The target was the tRNA threonylcarbamoyladenosine biosynthesis protein TsaE.

Target sequence: MTMAVMQFTTSSPDETRAWGRNFASQLKPGDCIALIGELGSGKTCFTQGICEGLRVTDRVNSPTFILVNEYTGDQRDARAIKIYHFDLYRLGGEEELVDLGWDDYLDGDAVCLVEWADRAAGLIPKDAIEIRIDAPEEDVRSFTIYCGERGQ

Starting nanobody, numbered sequentially along the chain: QVQLVESGGGLVQPGGSLRLSCAASGSISVVLERGWYRQAPGKQRELVAHILLIGRTDYADSVKGRFTISRDNAKNTVYLQMNSLKPEDTAVYYCNEKGFDPSDPDVNEDERETSWGQGTQVTVSS

Folding the sequences together gives this model.
Amino acid sequence: MTMAVMQFTTSSPDETRAWGRNFASQLKPGDCIALIGELGSGKTCFTQGICEGLRVTDRVNSPTFILVNEYTGDQRDARAIKIYHFDLYRLGGEEELVDLGWDDYLDGDAVCLVEWADRAAGLIPKDAIEIRIDAPEEDVRSFTIYCGERGQ
Amino acid sequence: QVQLVESGGGLVQPGGSLRLSCAASGSISVVLERGWYRQAPGKQRELVAHILLIGRTDYADSVKGRFTISRDNAKNTVYLQMNSLKPEDTAVYYCNEKGFDPSDPDVNEDERETSWGQGTQVTVSS
Repeated sequence: MTMAVMQFTTSSPDETRAWGRNFASQLKPGDCIALIGELGSGKTCFTQGICEGLRVTDRVNSPTFILVNEYTGDQRDARAIKIYHFDLYRLGGEEELVDLGWDDYLDGDAVCLVEWADRAAGLIPKDAIEIRIDAPEEDVRSFTIYCGERGQ
Repeated sequence: QVQLVESGGGLVQPGGSLRLSCAASGSISVVLERGWYRQAPGKQRELVAHILLIGRTDYADSVKGRFTISRDNAKNTVYLQMNSLKPEDTAVYYCNEKGFDPSDPDVNEDERETSWGQGTQVTVSS
């Protein structure tokens, strides 16, 4: 059983975006973020925040029908960073993701942000950063982060 | 408000070891990074090691392979294990904690809250 590294709450979409913006500093090319939560829980809002923190200038919307969007952003030190933004809500099965070239996206020098990652749990890397988002009240979101135990 | 208390400094011979501890009390709403910095007389404060929320660590080139940062989240404590100490490691060592308050949605990376300890002296001398 993986233990949570952190749990906390936000009280508005602006707070959720601010959290995403600040969380972006944790990320480097090659990281995979698994976002799990019910419809309307704030996964896309958090993703928009992350992309803002990575200085993406593209319009960030969930790619629910096409499964994946690609963005380019910049890290703090001005190095370019590629982001693949997945939404697996409509995924018919894990084979569909494999046929899309999932392994190639994971092997890329990019950050993968995966909404509805539990729809393809068998394909999510073991070392992915898992973020569970709950909406206990209308404007309140609860974030629980699992990263496993890490040394370097 | 956050208070950081360092301990474990002291006088040690070259080649020796010390383990620094930094206990945090109080809270920042979200802690993104904890780290160790040092400042030798006449020099600027420099990063020694840090550990991010997700557990990723990084080290100054001068200490790689000799120093190890670790944490105990249940105790709100970060550690610096210093092995193979050299006279040039002599400095005041400070821990820090960087975070932000999500209730201020305009906060960005440049405006993050940073808290510092008072420092602990490490002296490496024969």

None of these binders was made or assayed; all structures and binding effects are predictions.

## Step 1: L32N, P102N and N108Q

In the starting binder, L32 of CDR1 lay against target W19 and N22, while P102 and N108 of CDR3 only grazed the target. Replacing all three was predicted to reduce binding greatly. N32 kept the backbone hydrogen bond to target Q26 but lost the packing, and the binder shifted, bringing its V31 against W19 and N22 instead. Asparagine was probably a poor substitute for leucine beside the tryptophan ring, although its effect was not isolated.

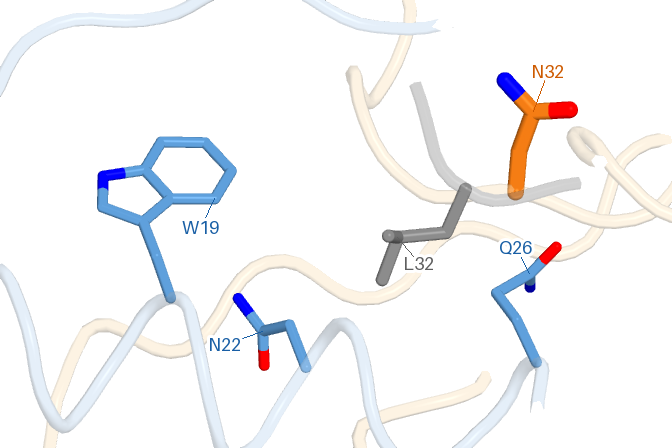
L32N near target W19, N22 and Q26, with the old side chain gray, the new one orange and target residues blue. Throughout, dashed lines are the polar contacts of just the one model drawn; the text counts only contacts that most of the models share.

## Step 2: R56K and F100L

R56 of CDR2 formed a salt bridge with target D31, rested on K28 and hydrogen-bonded to the Q26 backbone. F100 of CDR3 covered target W19 and N22. The variant was modelled as a far worse binder than the running best. K56 kept only the salt bridge, whereas L100 retained both partners. Preserving charge may have been insufficient without arginine's broad guanidinium group, and the smaller leucine may also have packed less well.

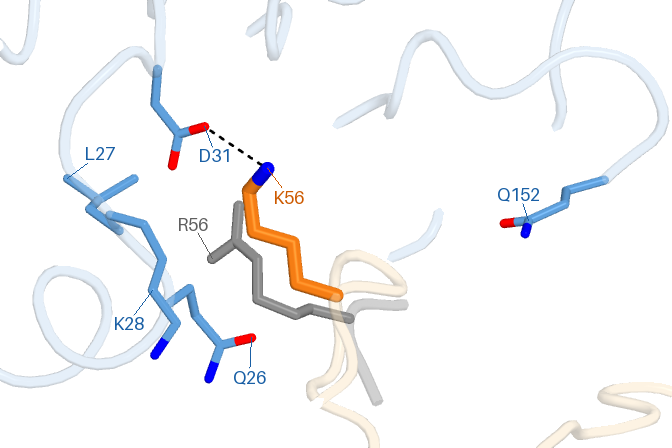
R56K beside target Q26, K28 and D31.

## Step 3: L32Y, R56V and P102K

These replacements altered the binder's leucine on target W19 and N22, its arginine paired with target D31, and its proline near target E15. The prediction classed the mutant as strongly affinity-reducing. No reliable binding arrangement emerged, so new contacts could not be assigned. Crowding by tyrosine and removal of the salt bridge were both plausible causes.

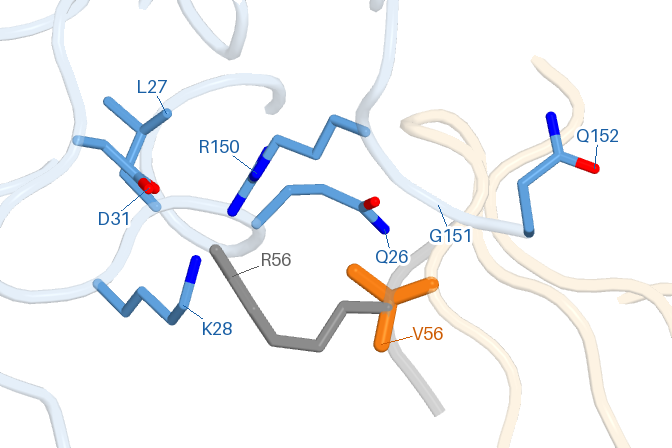
R56V with target Q26, K28, D31 and R150.

## Step 4: L32F and R56L

Binder L32, on target W19 and N22, became aromatic, and binder R56, the partner of target D31, became nonpolar. The model estimated that binding diminished sharply. Again the binder could not be placed with confidence. Leucine cannot pair with a carboxylate, and phenylalanine may have been too bulky, but their effects could not be separated.

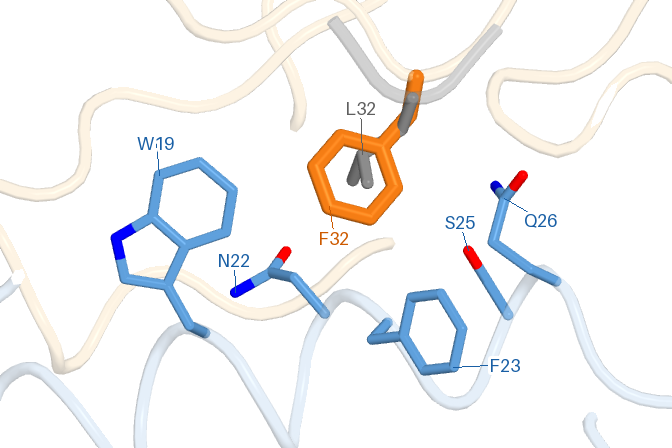
L32F among target W19, N22, F23 and Q26.

## Step 5: S103P and P105L

In CDR3, S103 brushed target E15, while P105 touched target D14 and hydrogen-bonded through its backbone to R21. The expected effect of replacing both was detrimental to affinity. L105 kept that bond and lay against target E15 and A18, while P103 made no lasting contact. The contacts did not explain the decline, though relocating a proline may have disturbed the loop's shape.

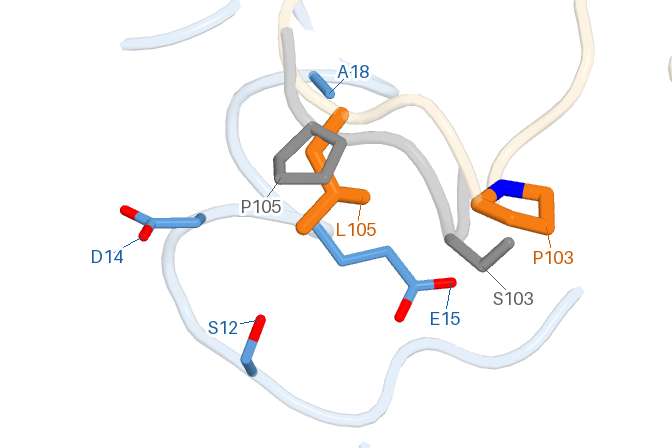
P105L and S103P near target D14, E15 and A18.

## Step 6: I54V and V107L

I54 of CDR2 sat among target F23, Q26 and I129, and V107 of CDR3 made a backbone hydrogen bond to target R21. The pair of replacements was predicted to do essentially nothing to binding. V54 kept its partners and added target C147, and L107 preserved the bond. Valine, branched like isoleucine, apparently suited this largely nonpolar patch, but the variant was not carried forward.

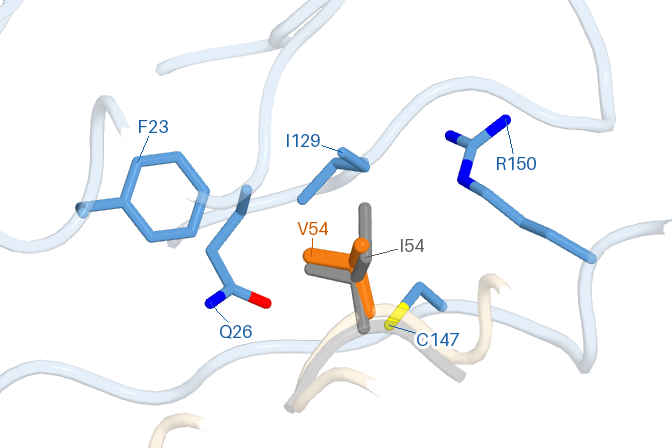
I54V against target F23, Q26, I129 and C147.

## Step 7: I54V and N108G

The same shortening of binder I54, beside target F23 and I129, was combined with glycine in place of binder N108, which scarcely reached target R21. The variant was computed to be about as good a binder as the running best, which stayed unchanged. V54 packed as in the previous step, and G108 skimmed target N22. Binder V107 lost its bond to target R21, suggesting that this bond was dispensable.

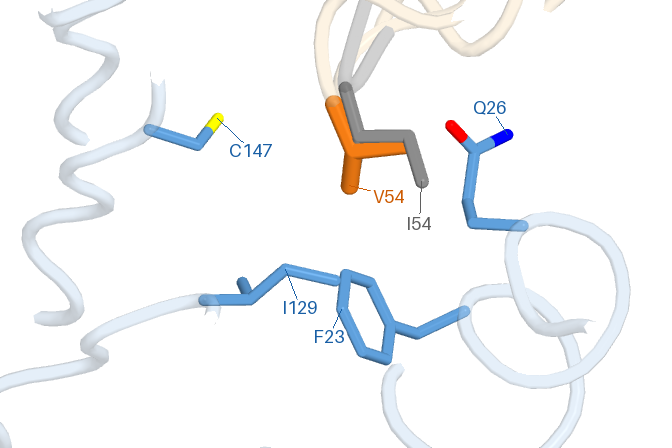
I54V surrounded by target F23, Q26, I129 and C147.

## Step 8: F100N and S103A

Binder F100 rested on target W19 and N22, whereas binder S103 made only glancing contact with target E15. The double mutant was predicted to be severely affinity-reducing. N100 hydrogen-bonded to N22 but no longer reached W19, and binder P105 lost its hold on target D14 and R21. The new polar bond probably could not compensate for the missing aromatic surface.

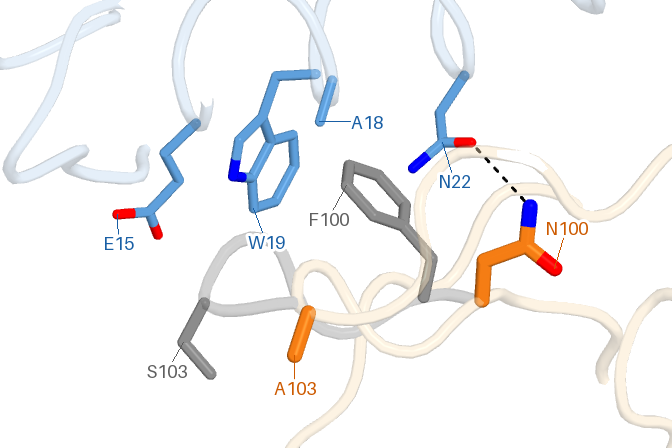
F100N and S103A near target E15, W19 and N22.

## Step 9: L52K and D110Y

L52 of CDR2 touched target Q26, and D110 of CDR3 formed a salt bridge with target R76. By the model's estimate, replacing them left binding about the same, and neither replacement was kept. K52 still touched Q26 and added a hydrogen bond to the target S25 backbone. Y110 traded the salt bridge for a hydrogen bond to target R55, so gains may have balanced losses.

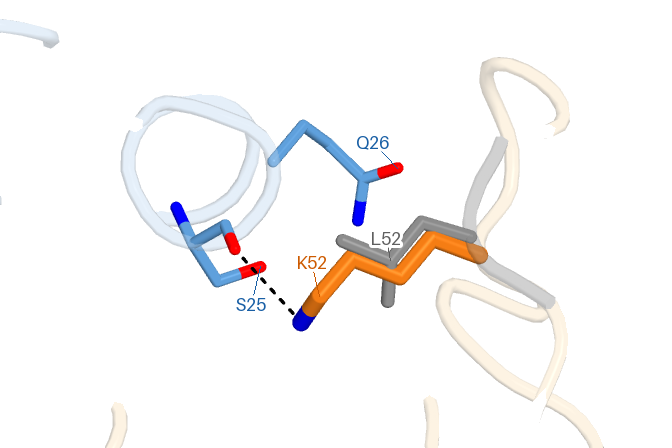
L52K beside target S25 and Q26.

## Step 10: L53T, G55S and P102D

L53 of CDR2 leaned on target M6, while binder G55 and P102 lightly touched target R150 and E15, respectively. The computed effect of the replacements on affinity was unfavorable. T53 still met M6, S55 reached target Q152 and D102 reached target W19. However, the binder shifted, separating its V30 from M6 and its I54 from target I129. Losing this nonpolar packing may have outweighed the new contacts.

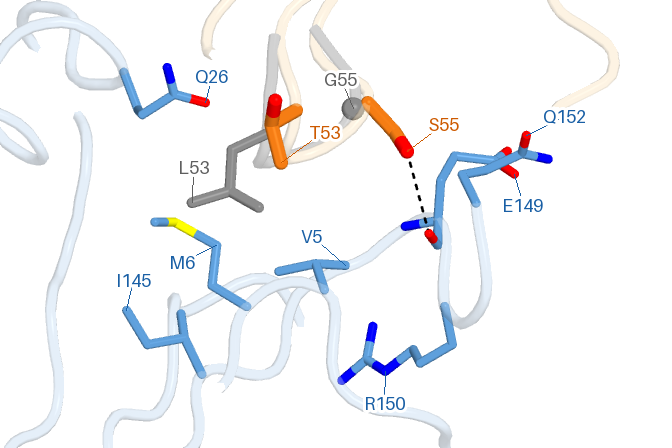
L53T and G55S with target M6, Q26, R150 and Q152.

## Step 11: V107P and N108P

Prolines replaced binder V107, whose backbone bonded to target R21, and binder N108, which grazed the same residue. The prediction was no appreciable change in binding, so the starting design remained the running best. Neither proline engaged the target steadily, which suggested that the original contacts had contributed little.

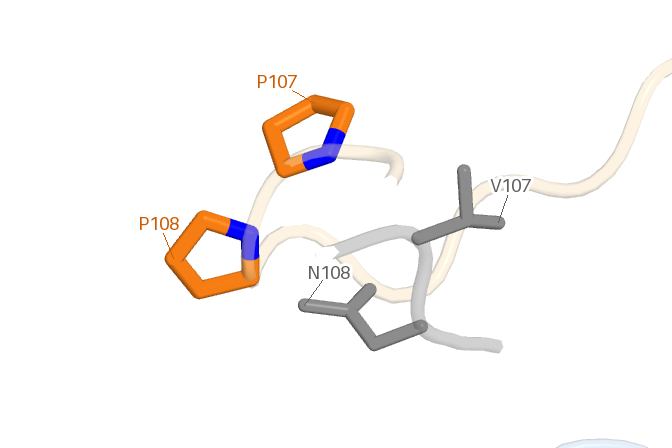
V107P and N108P, with the old binder superimposed on the new pose.

## Step 12: V107A, E109P and R112W

In CDR3, V107 bonded to target R21, E109 formed a salt bridge with target R76, and R112 hydrogen-bonded to target N22 and S25. The variant was predicted to be a better binder than the running best and took its place. The A107 backbone bonded to both R21 and N22, P109 rested on R76 without the salt bridge, and W112 lay against S25 while bonding to N22. Tryptophan's broad ring and a loop stiffened by proline may have helped, but no replacement could be credited alone.

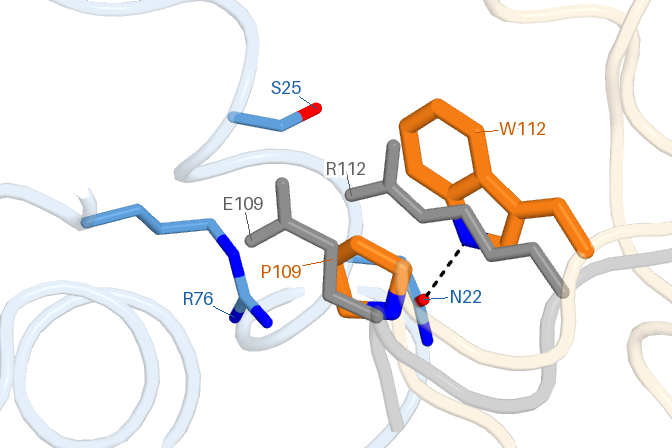
R112W and E109P with target N22, S25 and R76.

## Step 13: F100R, N108R and D110S

In the new running best, F100 covered target W19 and N22, N108 skimmed target R21 and N22, and D110 paired with target R76. The mutant was classed as markedly reducing predicted affinity. R100 merely brushed target E15, and R108 and S110 found no stable partners. Because positions 108 and 110 had tolerated other replacements, loss of the phenylalanine was the likeliest cause.

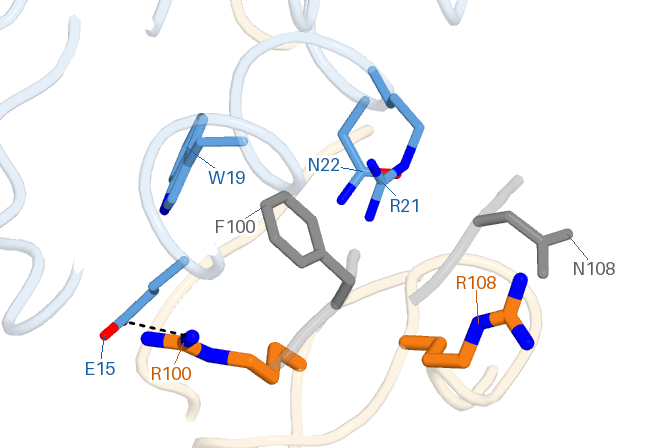
F100R and N108R near target E15, W19, R21 and N22.

## Step 14: R56Q and P109G

Binder R56 paired with target D31 but also lay near the positive charges of target K28 and R150. Binder P109 rested on target R76. The model estimated that the replacements weakened binding. Q56 hydrogen-bonded to K28 but lost the links to target D31 and Q26, and G109 made a backbone hydrogen bond to R76. Relief of charge repulsion apparently did not repay these losses, and glycine may also have loosened the loop.

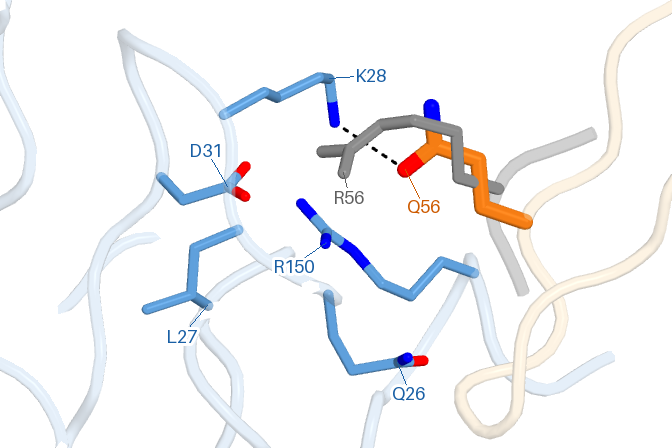
R56Q among target Q26, K28, D31 and R150.

## Step 15: P102V and E111N

P102 of CDR3 had only marginal contact with target E15, and binder E111 had no steady partner. The expected effect of replacing them was beneficial to affinity, and the variant became the running best. V102 settled against target F8, T10 and E15, while N111 remained unengaged. Binder L53 also gained contact with target W19 as binder L32 lost it. Valine's added nonpolar packing was the likelier explanation, although an indirect effect of E111N could not be excluded.

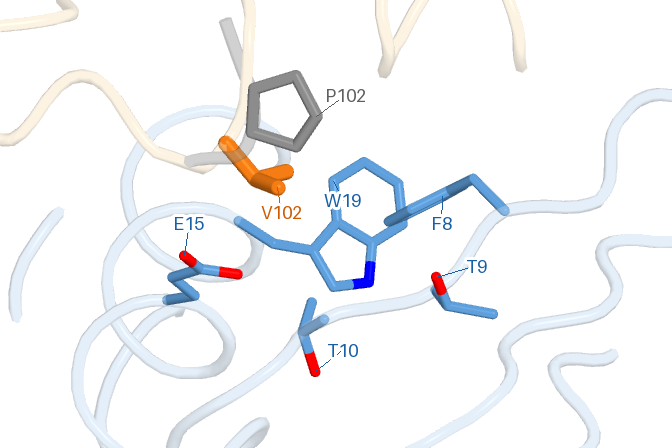
P102V against target F8, T10 and E15.

## Step 16: L32D, L53E and R56E

Binder L32 now touched target N22 and Q26, binder L53 nestled among target V5, M6, W19 and F23, and binder R56 paired with target D31. Making all three acidic was predicted to reduce binding drastically. No dependable complex was obtained. Burying carboxylates is costly, and E56 would probably have repelled D31.

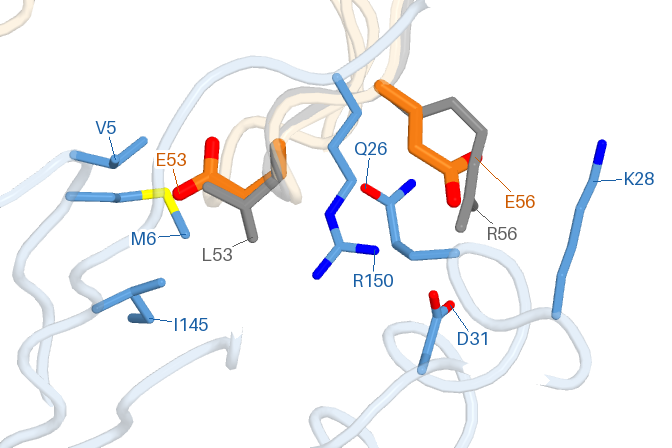
L53E and R56E superimposed on the earlier design's pose, near target V5, M6, K28 and D31.

## Step 17: L53N and P109Y

Binder L53 occupied the nonpolar patch of target V5, M6, W19 and F23, and binder P109 touched target R76. The variant was modelled as a worse binder than the running best. Within that patch N53 retained only M6, while Y109 stayed on R76 and hydrogen-bonded to target R55. The binder shifted, pulling its V30 away from target M6 and F8. As with threonine earlier, a polar side chain at position 53 seemed to unsettle the surrounding packing.

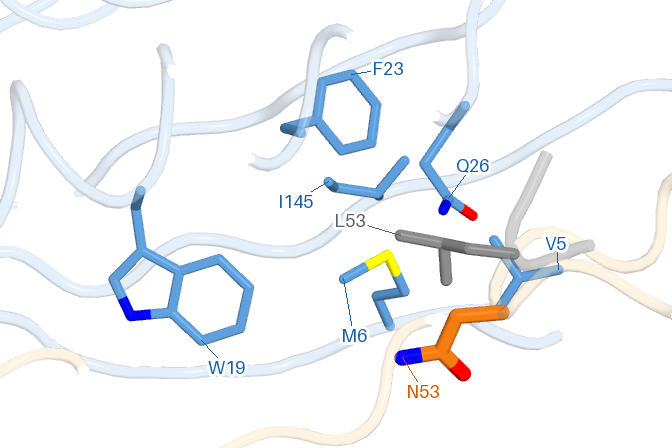
L53N with target V5, M6, W19 and F23.

## The resulting design

The best design overall combined V107A, E109P and R112W with P102V and E111N, and was predicted to bind far better than the starting nanobody.

Final sequence: QVQLVESGGGLVQPGGSLRLSCAASGSISVVLERGWYRQAPGKQRELVAHILLIGRTDYADSVKGRFTISRDNAKNTVYLQMNSLKPEDTAVYYCNEKGFDVSDPDANPDNWETSWGQGTQVTVSS

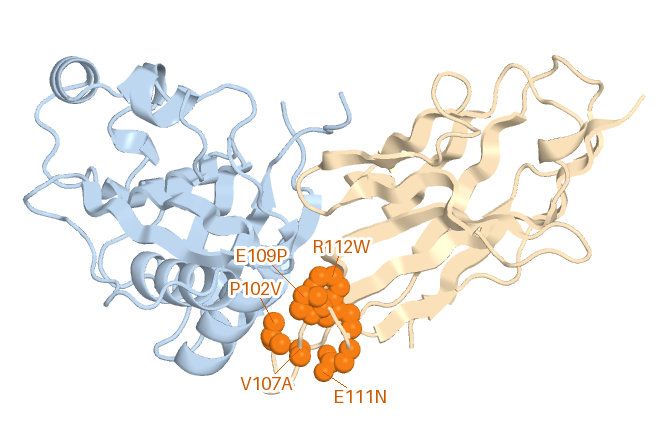
The final complex, with the target pale blue, the binder pale orange and side chains that differ from the start as orange spheres.

The predictions favored nonpolar coverage of the target surface around M6, F8, W19 and F23. The binder supplied it through V30, leucine at 53, isoleucine or valine at 54, phenylalanine at 100 and valine at 102, with leucine at 32 alongside. Backbone hydrogen bonds from binder positions 32, 53 and 54 held target Q26, and arginine at 56, which reached both target D31 and the Q26 backbone, was preferred to every alternative tried. Alanine at 107, proline at 109 and tryptophan at 112 were favored as a group near target N22, S25 and R76, while binder positions 52, 107, 108 and 110 tolerated some variety.

Because the replacements came in combinations, these individual preferences remain inferences. With that limit, the predictions favored avoiding polar or aromatic residues at binder position 32, polar or charged residues at 53, and any loss of R56 or F100.